Student: How does a binder grip a site that mixes exposed backbone, positive charges and greasy side chains? The target is a thioredoxin-dependent peroxiredoxin.

Target sequence: MFKINSKAPLFKLNSTDGEIYSLKDSLGKYVVLYFYPKDDTPGCTIETNDFNKLLPKFKKLNCEIFGISKDDLKSHHKFKEKFKIKFDLLSDVELNILKKYKVWAKKKFMGREFMGIVRTTFLIDPNGKIVKIWDNVKVKDHAKEVFDTLKNSIN

Starting 90-residue minibinder: NEEEEEKGLTKLEKKFVKKLRKLFKKVKKLFKKIEKLKKEKKARKIIKELKEVIKAEENLDIHDMTAVDEAMEFLKERIKEYKKVIKEIQ

Predicted structure:
């Protein structure tokens, strides 16, 4: 588990904006990184739509939002277009960043174990330090809880 | 009934629940097929799992989209395996 107020691991990933996103480029801003299992699934769609609804409020507080999964950019573009998602999605097909953030882990469903992405959200401050981690996220009210935490972090 | 169970769900959430129910209907259809093959060892293993899956539908909270997500992912993977085993036995 990462320690609060420690530096978030740096990374570069292909983004739906056509560029390579580097976490370093977000220094000076808050960043929400939410890791989700798979594009266009019920939980991931609700979670992404909820963040999308709140995006203008996050932007007012100088905060960027990025969703990260192992889906490729083609899948991400379809997902983004289908639900009119206005923030960018990052593609970690090789699992390197998912493993670096310790969200690629053993999951259990109906007595069966398998490796997958544990739904996890990081709030990172303008100095690149981790403010809060939500692991094993239940999607209901999650985006609002992240926003409320951001508000409280700014004062 | 389905209408009462779905009270409080958004239009999008109702769409996902409808897809989930279709997956459970497919599981029940495959259960009927595999029961006819119960002499096969591979079939008996799947029949045991299918009984548990069908019972789990009763306890699934359709208002929890995280749970719906996980159930749908599981069912899609298991349905592929069930169809494969049935075809191998035939």
């Amino acid at each position: 588990m990462f320690k609060i107020n420690s530096k978030a691991p740096l990374f570069k990933l292909n983004s739906t904006d056509g560029e390579i996103y580097s976490l370093k480029d977000s220094l000076g801003k808050y960043v929400v990184l939410y890791f989700y299992p798979k594009d266009d699934t019920p939980g991931c769609t609700i979670e992404t739509n909820d963040f999308n609804k709140l995006l203008p409020k996050f932007k007012k507080l100088n905060c960027e939002i990025f969703g990260i999964s192992k889906d490729d950019l083609k899948s991400h573009h379809k997902f983004k277009e289908k639900f009119k998602i206005k923030f960018d999605l990052l593609s970690d097909v090789e699992l390197n960043i998912l493993k670096k953030y310790k969200v690629w882990a053993k999951k259990k469903f109906m007595g069966r174990e398998f490796m997958g992405i544990v739904r996890t959200t990081f709030l990172i401050d303008p100095n690149g330090k981790i403010v809060k981690i939500w692991d094993n996220v239940k999607v209901k009210d999650h985006a609002k809880e992240v926003f409320d935490t951001l508000k409280n972090s700014i004062n | 009934n389905e209408e009462e169970e779905e009270k409080g769900l958004t239009k999008l959430e109702k769409k996902f629940v409808k897809k989930l129910r279709k997956l459970f209907k497919k599981v029940k259809k495959l259960f009927k097929k595999i029961e006819k093959l119960k002499k096969e060892k591979k079939a008996r293993k799947i029949i045991k799992e299918l009984k548990e899956v069908i019972k789990a539908e009763e306890n699934l909270d359709i208002h929890d989209m995280t749970a719906v997500d996980e159930a749908m992912e599981f069912l899609k993977e298991r349905i592929k395996e069930y169809k494969k085993v049935i075809k191998e036995i035939q």

Tutor: Polar groups need partners to replace the water they lose, and nonpolar ones need a close fit. All structures and outcomes here are computed, not measured. Each trial is compared with the parent, the best design so far.

Student: Binder Phe16, in helix 2, rests against target Thr41, Pro42 and Thr45. What's Phe16Leu likely to do to binding?

Tutor: Likely diminish it greatly. No reliable bound arrangement emerges, perhaps because leucine cannot cover the surface that the ring does.

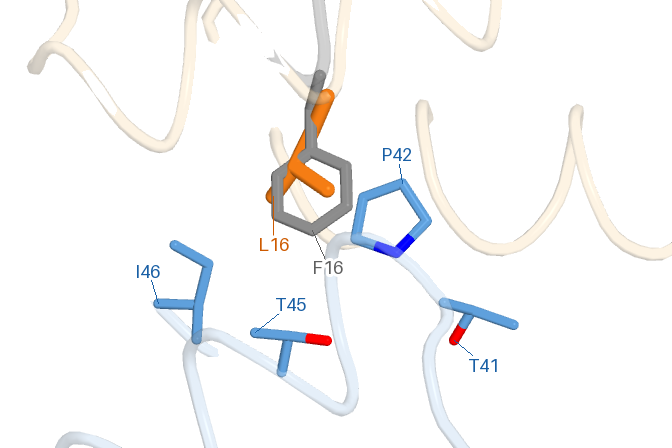
Phe16Leu, with the old side chain gray, the new one orange, and target Thr41, Pro42, Thr45 and Ile46 blue. Each close-up shows one of several predicted models, with close polar atoms joined by dashes; the discussion ignores those that don't recur across predictions.

Student: Binder Val53, in helix 3, touches target Met110. Is Val53Ile likely to harm binding?

Tutor: No, likely neutral. Isoleucine keeps that contact, and its extra carbon seems to add little.

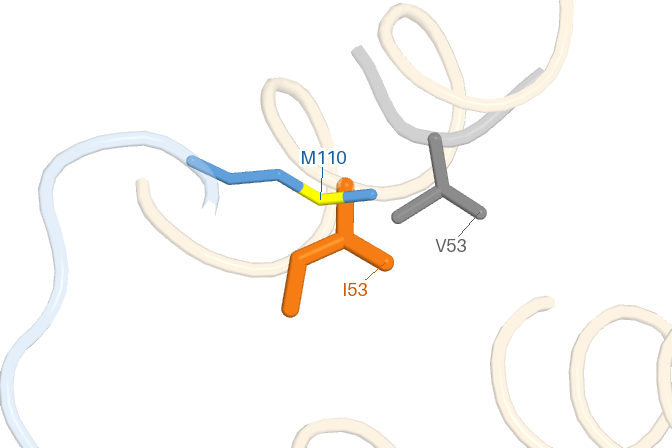
Val53Ile beside target Met110.

Student: Binder Glu13, in helix 2, grazes target Ile46. Would Glu13Arg make the binder better?

Tutor: Probably not; it looks worse, and its placement becomes uncertain. That faint contact doesn't explain why.

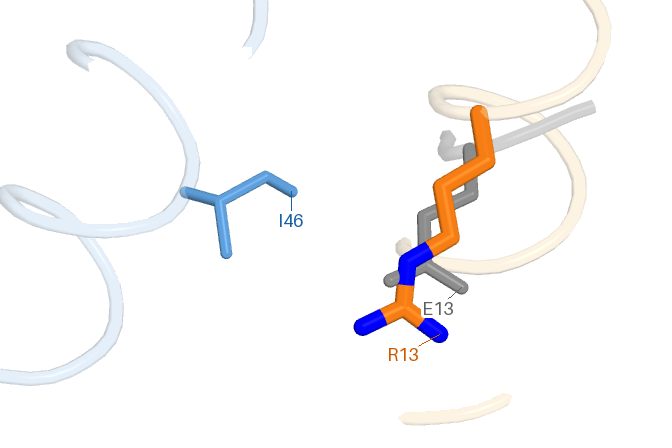
Glu13Arg beside target Ile46.

Student: Binder Asp64, in a loop, forms a salt bridge with target Lys138. Would Asp64Glu bind less well than the parent?

Tutor: No, about as well, by prediction. Glutamate touches the lysine without bridging, so the bridge seems dispensable.

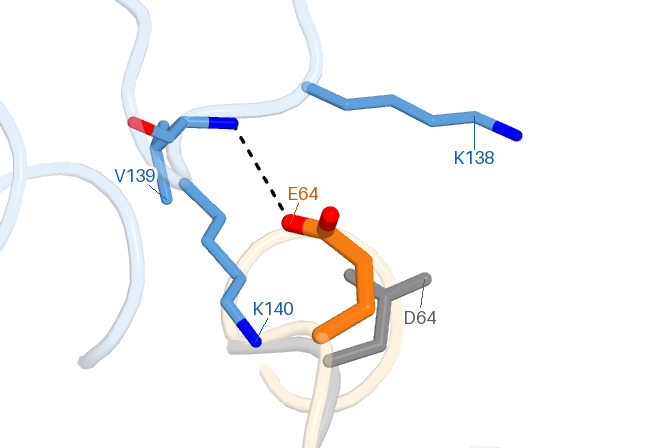
Asp64Glu with target Lys138, Val139 and Lys140.

Student: Binder Arg78, in helix 4, lies near target Arg112, another positive charge. Suppose Arg78Lys were present. Would the binder be poorer?

Tutor: No, likely about as good as before. Lysine touches that arginine, and any repulsion presumably persists.

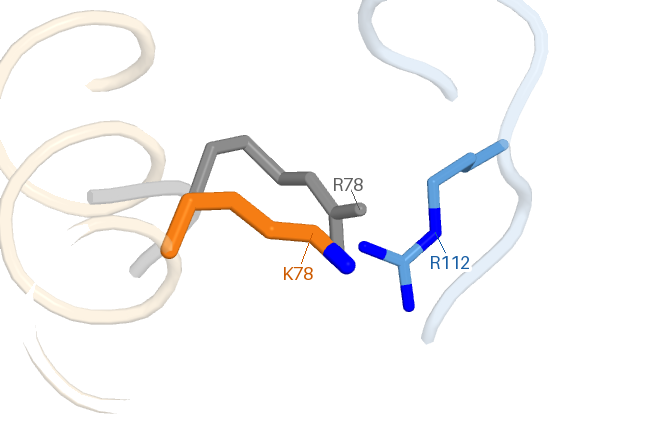
Arg78Lys beside target Arg112.

Student: Binder Thr66, in helix 4, touches target Lys138 and hydrogen-bonds to the backbone of target Val139. What's Thr66Asp likely to do to binding?

Tutor: Likely diminish it. Aspartate loses that bond and only brushes the lysine, while binder Asp69 loses its bond to the backbone of target Cys44. A charge here may unsettle the neighboring contacts.

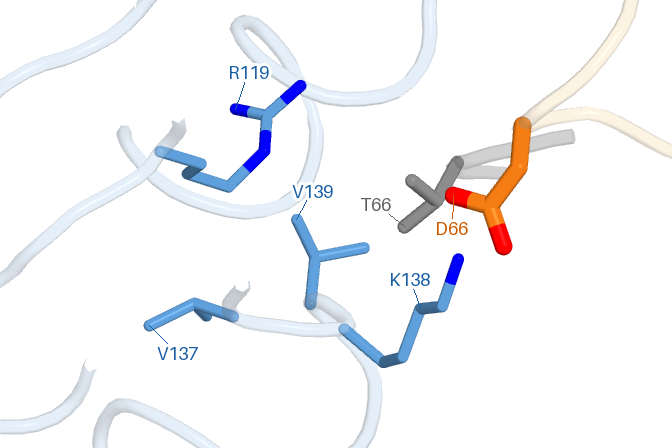
Thr66Asp with target Arg119, Lys138 and Val139.

Student: That Asp69, also in helix 4, meets the target at Pro42, hydrogen-bonds to its Thr41 and the backbone of its Gly43 and Cys44, and pairs with its Arg119. Is Asp69Leu likely to be harmful?

Tutor: Yes, likely very harmful, with no dependable docking. Leucine can neither accept those bonds nor balance the charge, which probably explains it.

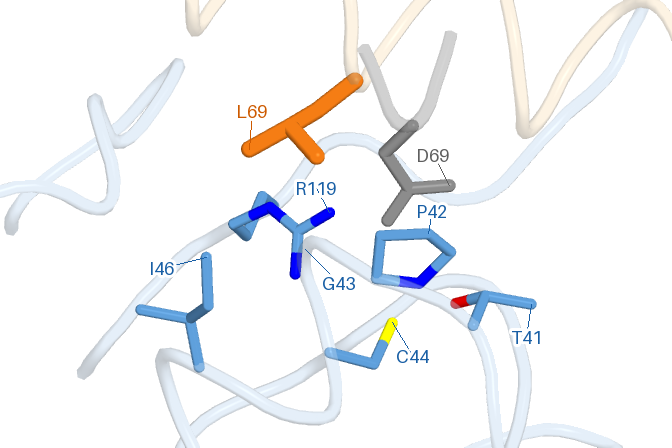
Asp69Leu with target Thr41, Gly43, Cys44 and Arg119.

Student: Would Asp69Glu, starting from that same polar network, make the binder better?

Tutor: Probably, yes, by a lot, and this becomes the parent. Glutamate keeps the hydrogen bonds and salt bridge. Binder Leu12 now reaches target Ile46, and binder Met65 reaches target Pro42, though binder Thr66 loses its hydrogen bond. The longer side chain may let the helices settle while the carboxylate stays anchored.

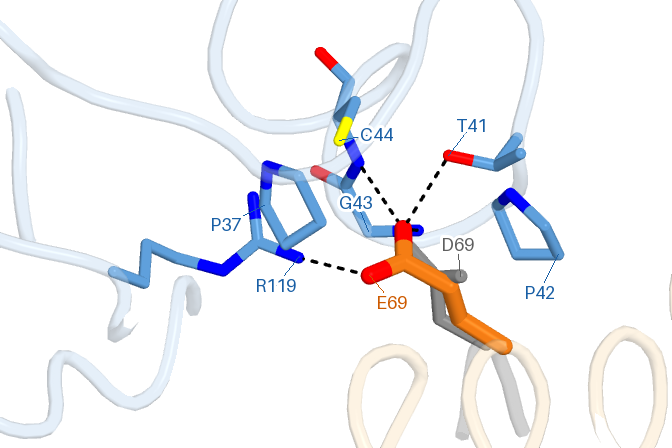
Asp69Glu with target Thr41, Gly43, Cys44 and Arg119.

Student: Binder Met65, in helix 4, now lies against target Pro42 and Ile46. Would Met65Tyr bind less well than the parent?

Tutor: Yes, it is predicted to bind far less well, with no convincing complex. A rigid ring may fit poorly where flexible methionine adapts.

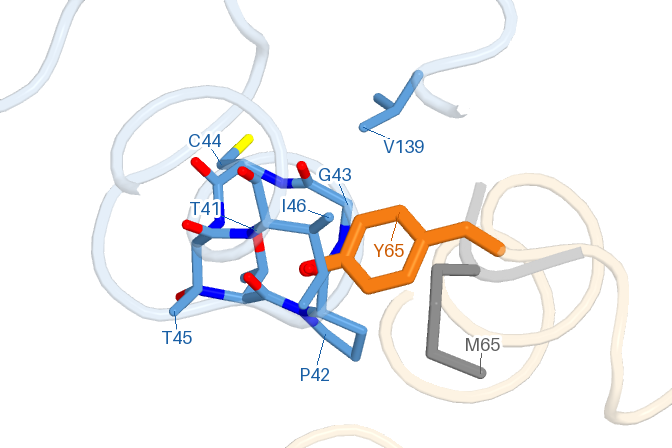
Met65Tyr laid onto the parent's pose, with target Pro42, Ile46 and Val139.

Student: In this parent, binder Thr66 touches target Arg119 and Val139. Suppose Thr66Val were present. Would binding suffer?

Tutor: No, it is expected to hold about steady. Valine sits against target Lys138 and Val139, suggesting that a compact, branched shape matters more than the hydroxyl.

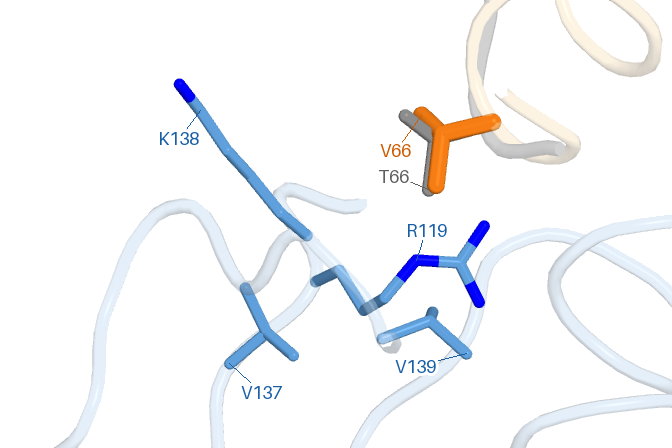
Thr66Val with target Arg119, Lys138 and Val139.

Student: Binder Val53 now only skims target Met110. What's Val53Lys likely to do to binding?

Tutor: Likely diminish it sharply. Lysine finds no lasting partner, binder Ala56 leaves target Met110, and binder Glu49 loses its salt bridge to target Arg112. Other bridges form, but the charge may disrupt a patch that suits valine or isoleucine.

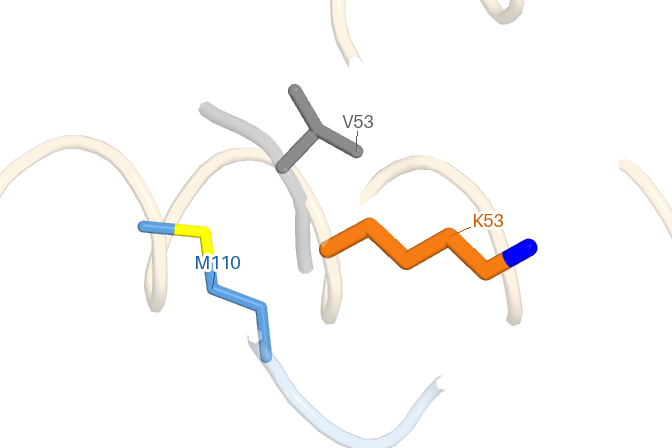
Val53Lys beside target Met110.

Student: Binder Phe74, in helix 4, contacts target Phe109, Met110 and Arg112. Is Phe74Ala likely to be harmful?

Tutor: No, likely beneficial, and it joins Asp69Glu in the parent. Alanine still touches target Phe109, binder Glu52 gains target Met110 and Gly111, and binder Glu69 nestles against target Gly43. Removing bulk may let the surfaces come closer.

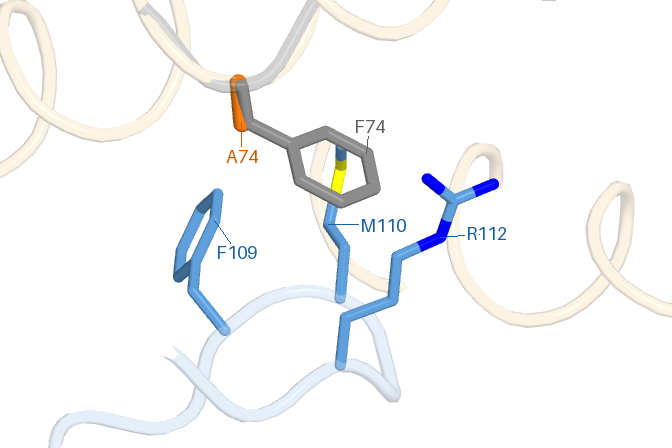
Phe74Ala with target Phe109, Met110 and Arg112.

Student: Binder Glu69 holds its polar links to target Thr41, Gly43, Cys44 and Arg119. Would Glu69Phe make the binder better?

Tutor: Probably not; it looks far worse. The ring rests on target Pro42, Gly43 and Ile46, but those links vanish. As with leucine, nonpolar bulk seems no substitute for a carboxylate.

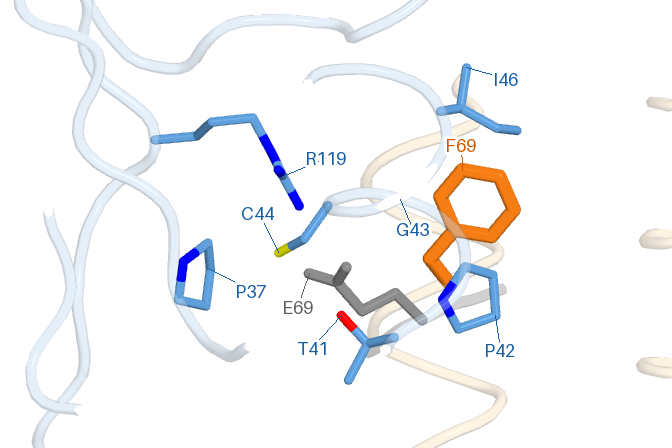
Glu69Phe with target Pro42, Gly43, Ile46 and Arg119.

Student: Binder Met65 still touches target Pro42 and Ile46. With Phe74Ala in place, would Met65Tyr bind less well than the parent?

Tutor: Yes, less well, by prediction. Tyrosine contacts target Ile46, Val139 and Lys140, and its backbone bonds to that of target Lys138. However, it leaves target Pro42, binder Leu12 loses target Ile46, and binder Asp64 loses its bridge. Again, the ring seems to disturb the fit.

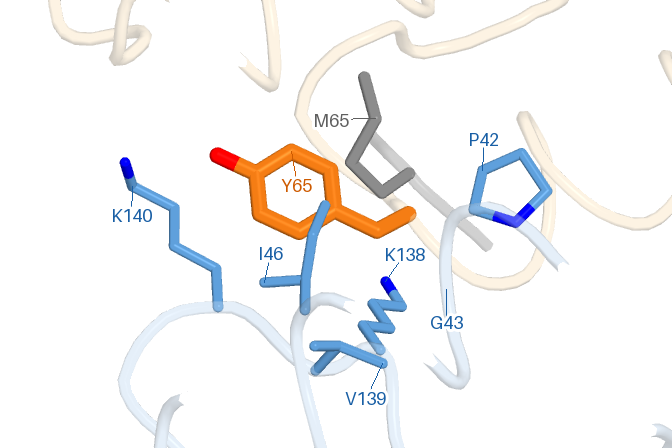
Met65Tyr with target Ile46, Lys138, Val139 and Lys140.

Student: Binder Ala71, in helix 4, touches target Phe109. Suppose Ala71Pro were present. Would the binder be poorer?

Tutor: Yes, likely poorer. Proline keeps the contact, but binder Glu52 loses target Gly111. Lacking a backbone amide hydrogen, proline may distort the helix.

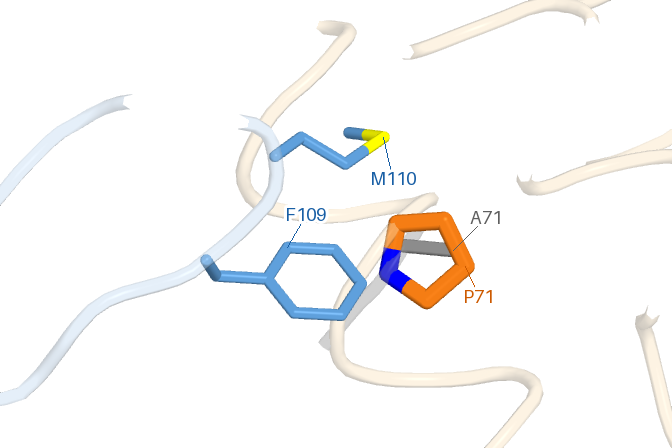
Ala71Pro with target Phe109 and Met110.

Student: Which design comes out best overall?

Tutor: The one carrying Asp69Glu and Phe74Ala, predicted to be far better than the start: NEEEEEKGLTKLEKKFVKKLRKLFKKVKKLFKKIEKLKKEKKARKIIKELKEVIKAEENLDIHDMTAVEEAMEALKERIKEYKKVIKEIQ

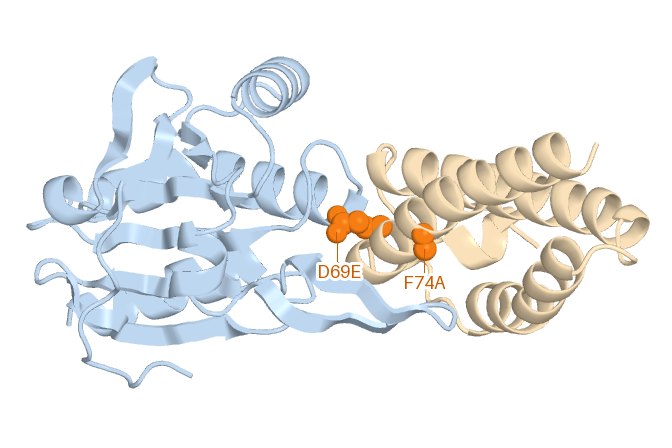
The final complex, with the target pale blue, the binder pale orange, and binder Glu69 and Ala74 as orange spheres.

Student: So what does this target want from a binder?

Tutor: Above all, the predictions favor a carboxylate at binder position 69, glutamate over aspartate, to meet the target's Thr41, its Arg119 and the backbone of its Gly43 and Cys44. Around target Pro42, they favor the binder's aromatic Phe16 and flexible Met65. Against target Phe109, they favor small, helix-friendly alanines at binder positions 71 and 74. Uncharged, branched side chains suit binder positions 53 and 66, while 64 and 78 tolerate swaps that keep their charge.

In the binder, they argue against nonpolar residues at 69, leucine at 16, tyrosine at 65, aspartate at 66, arginine at 13, lysine at 53 and proline at 71.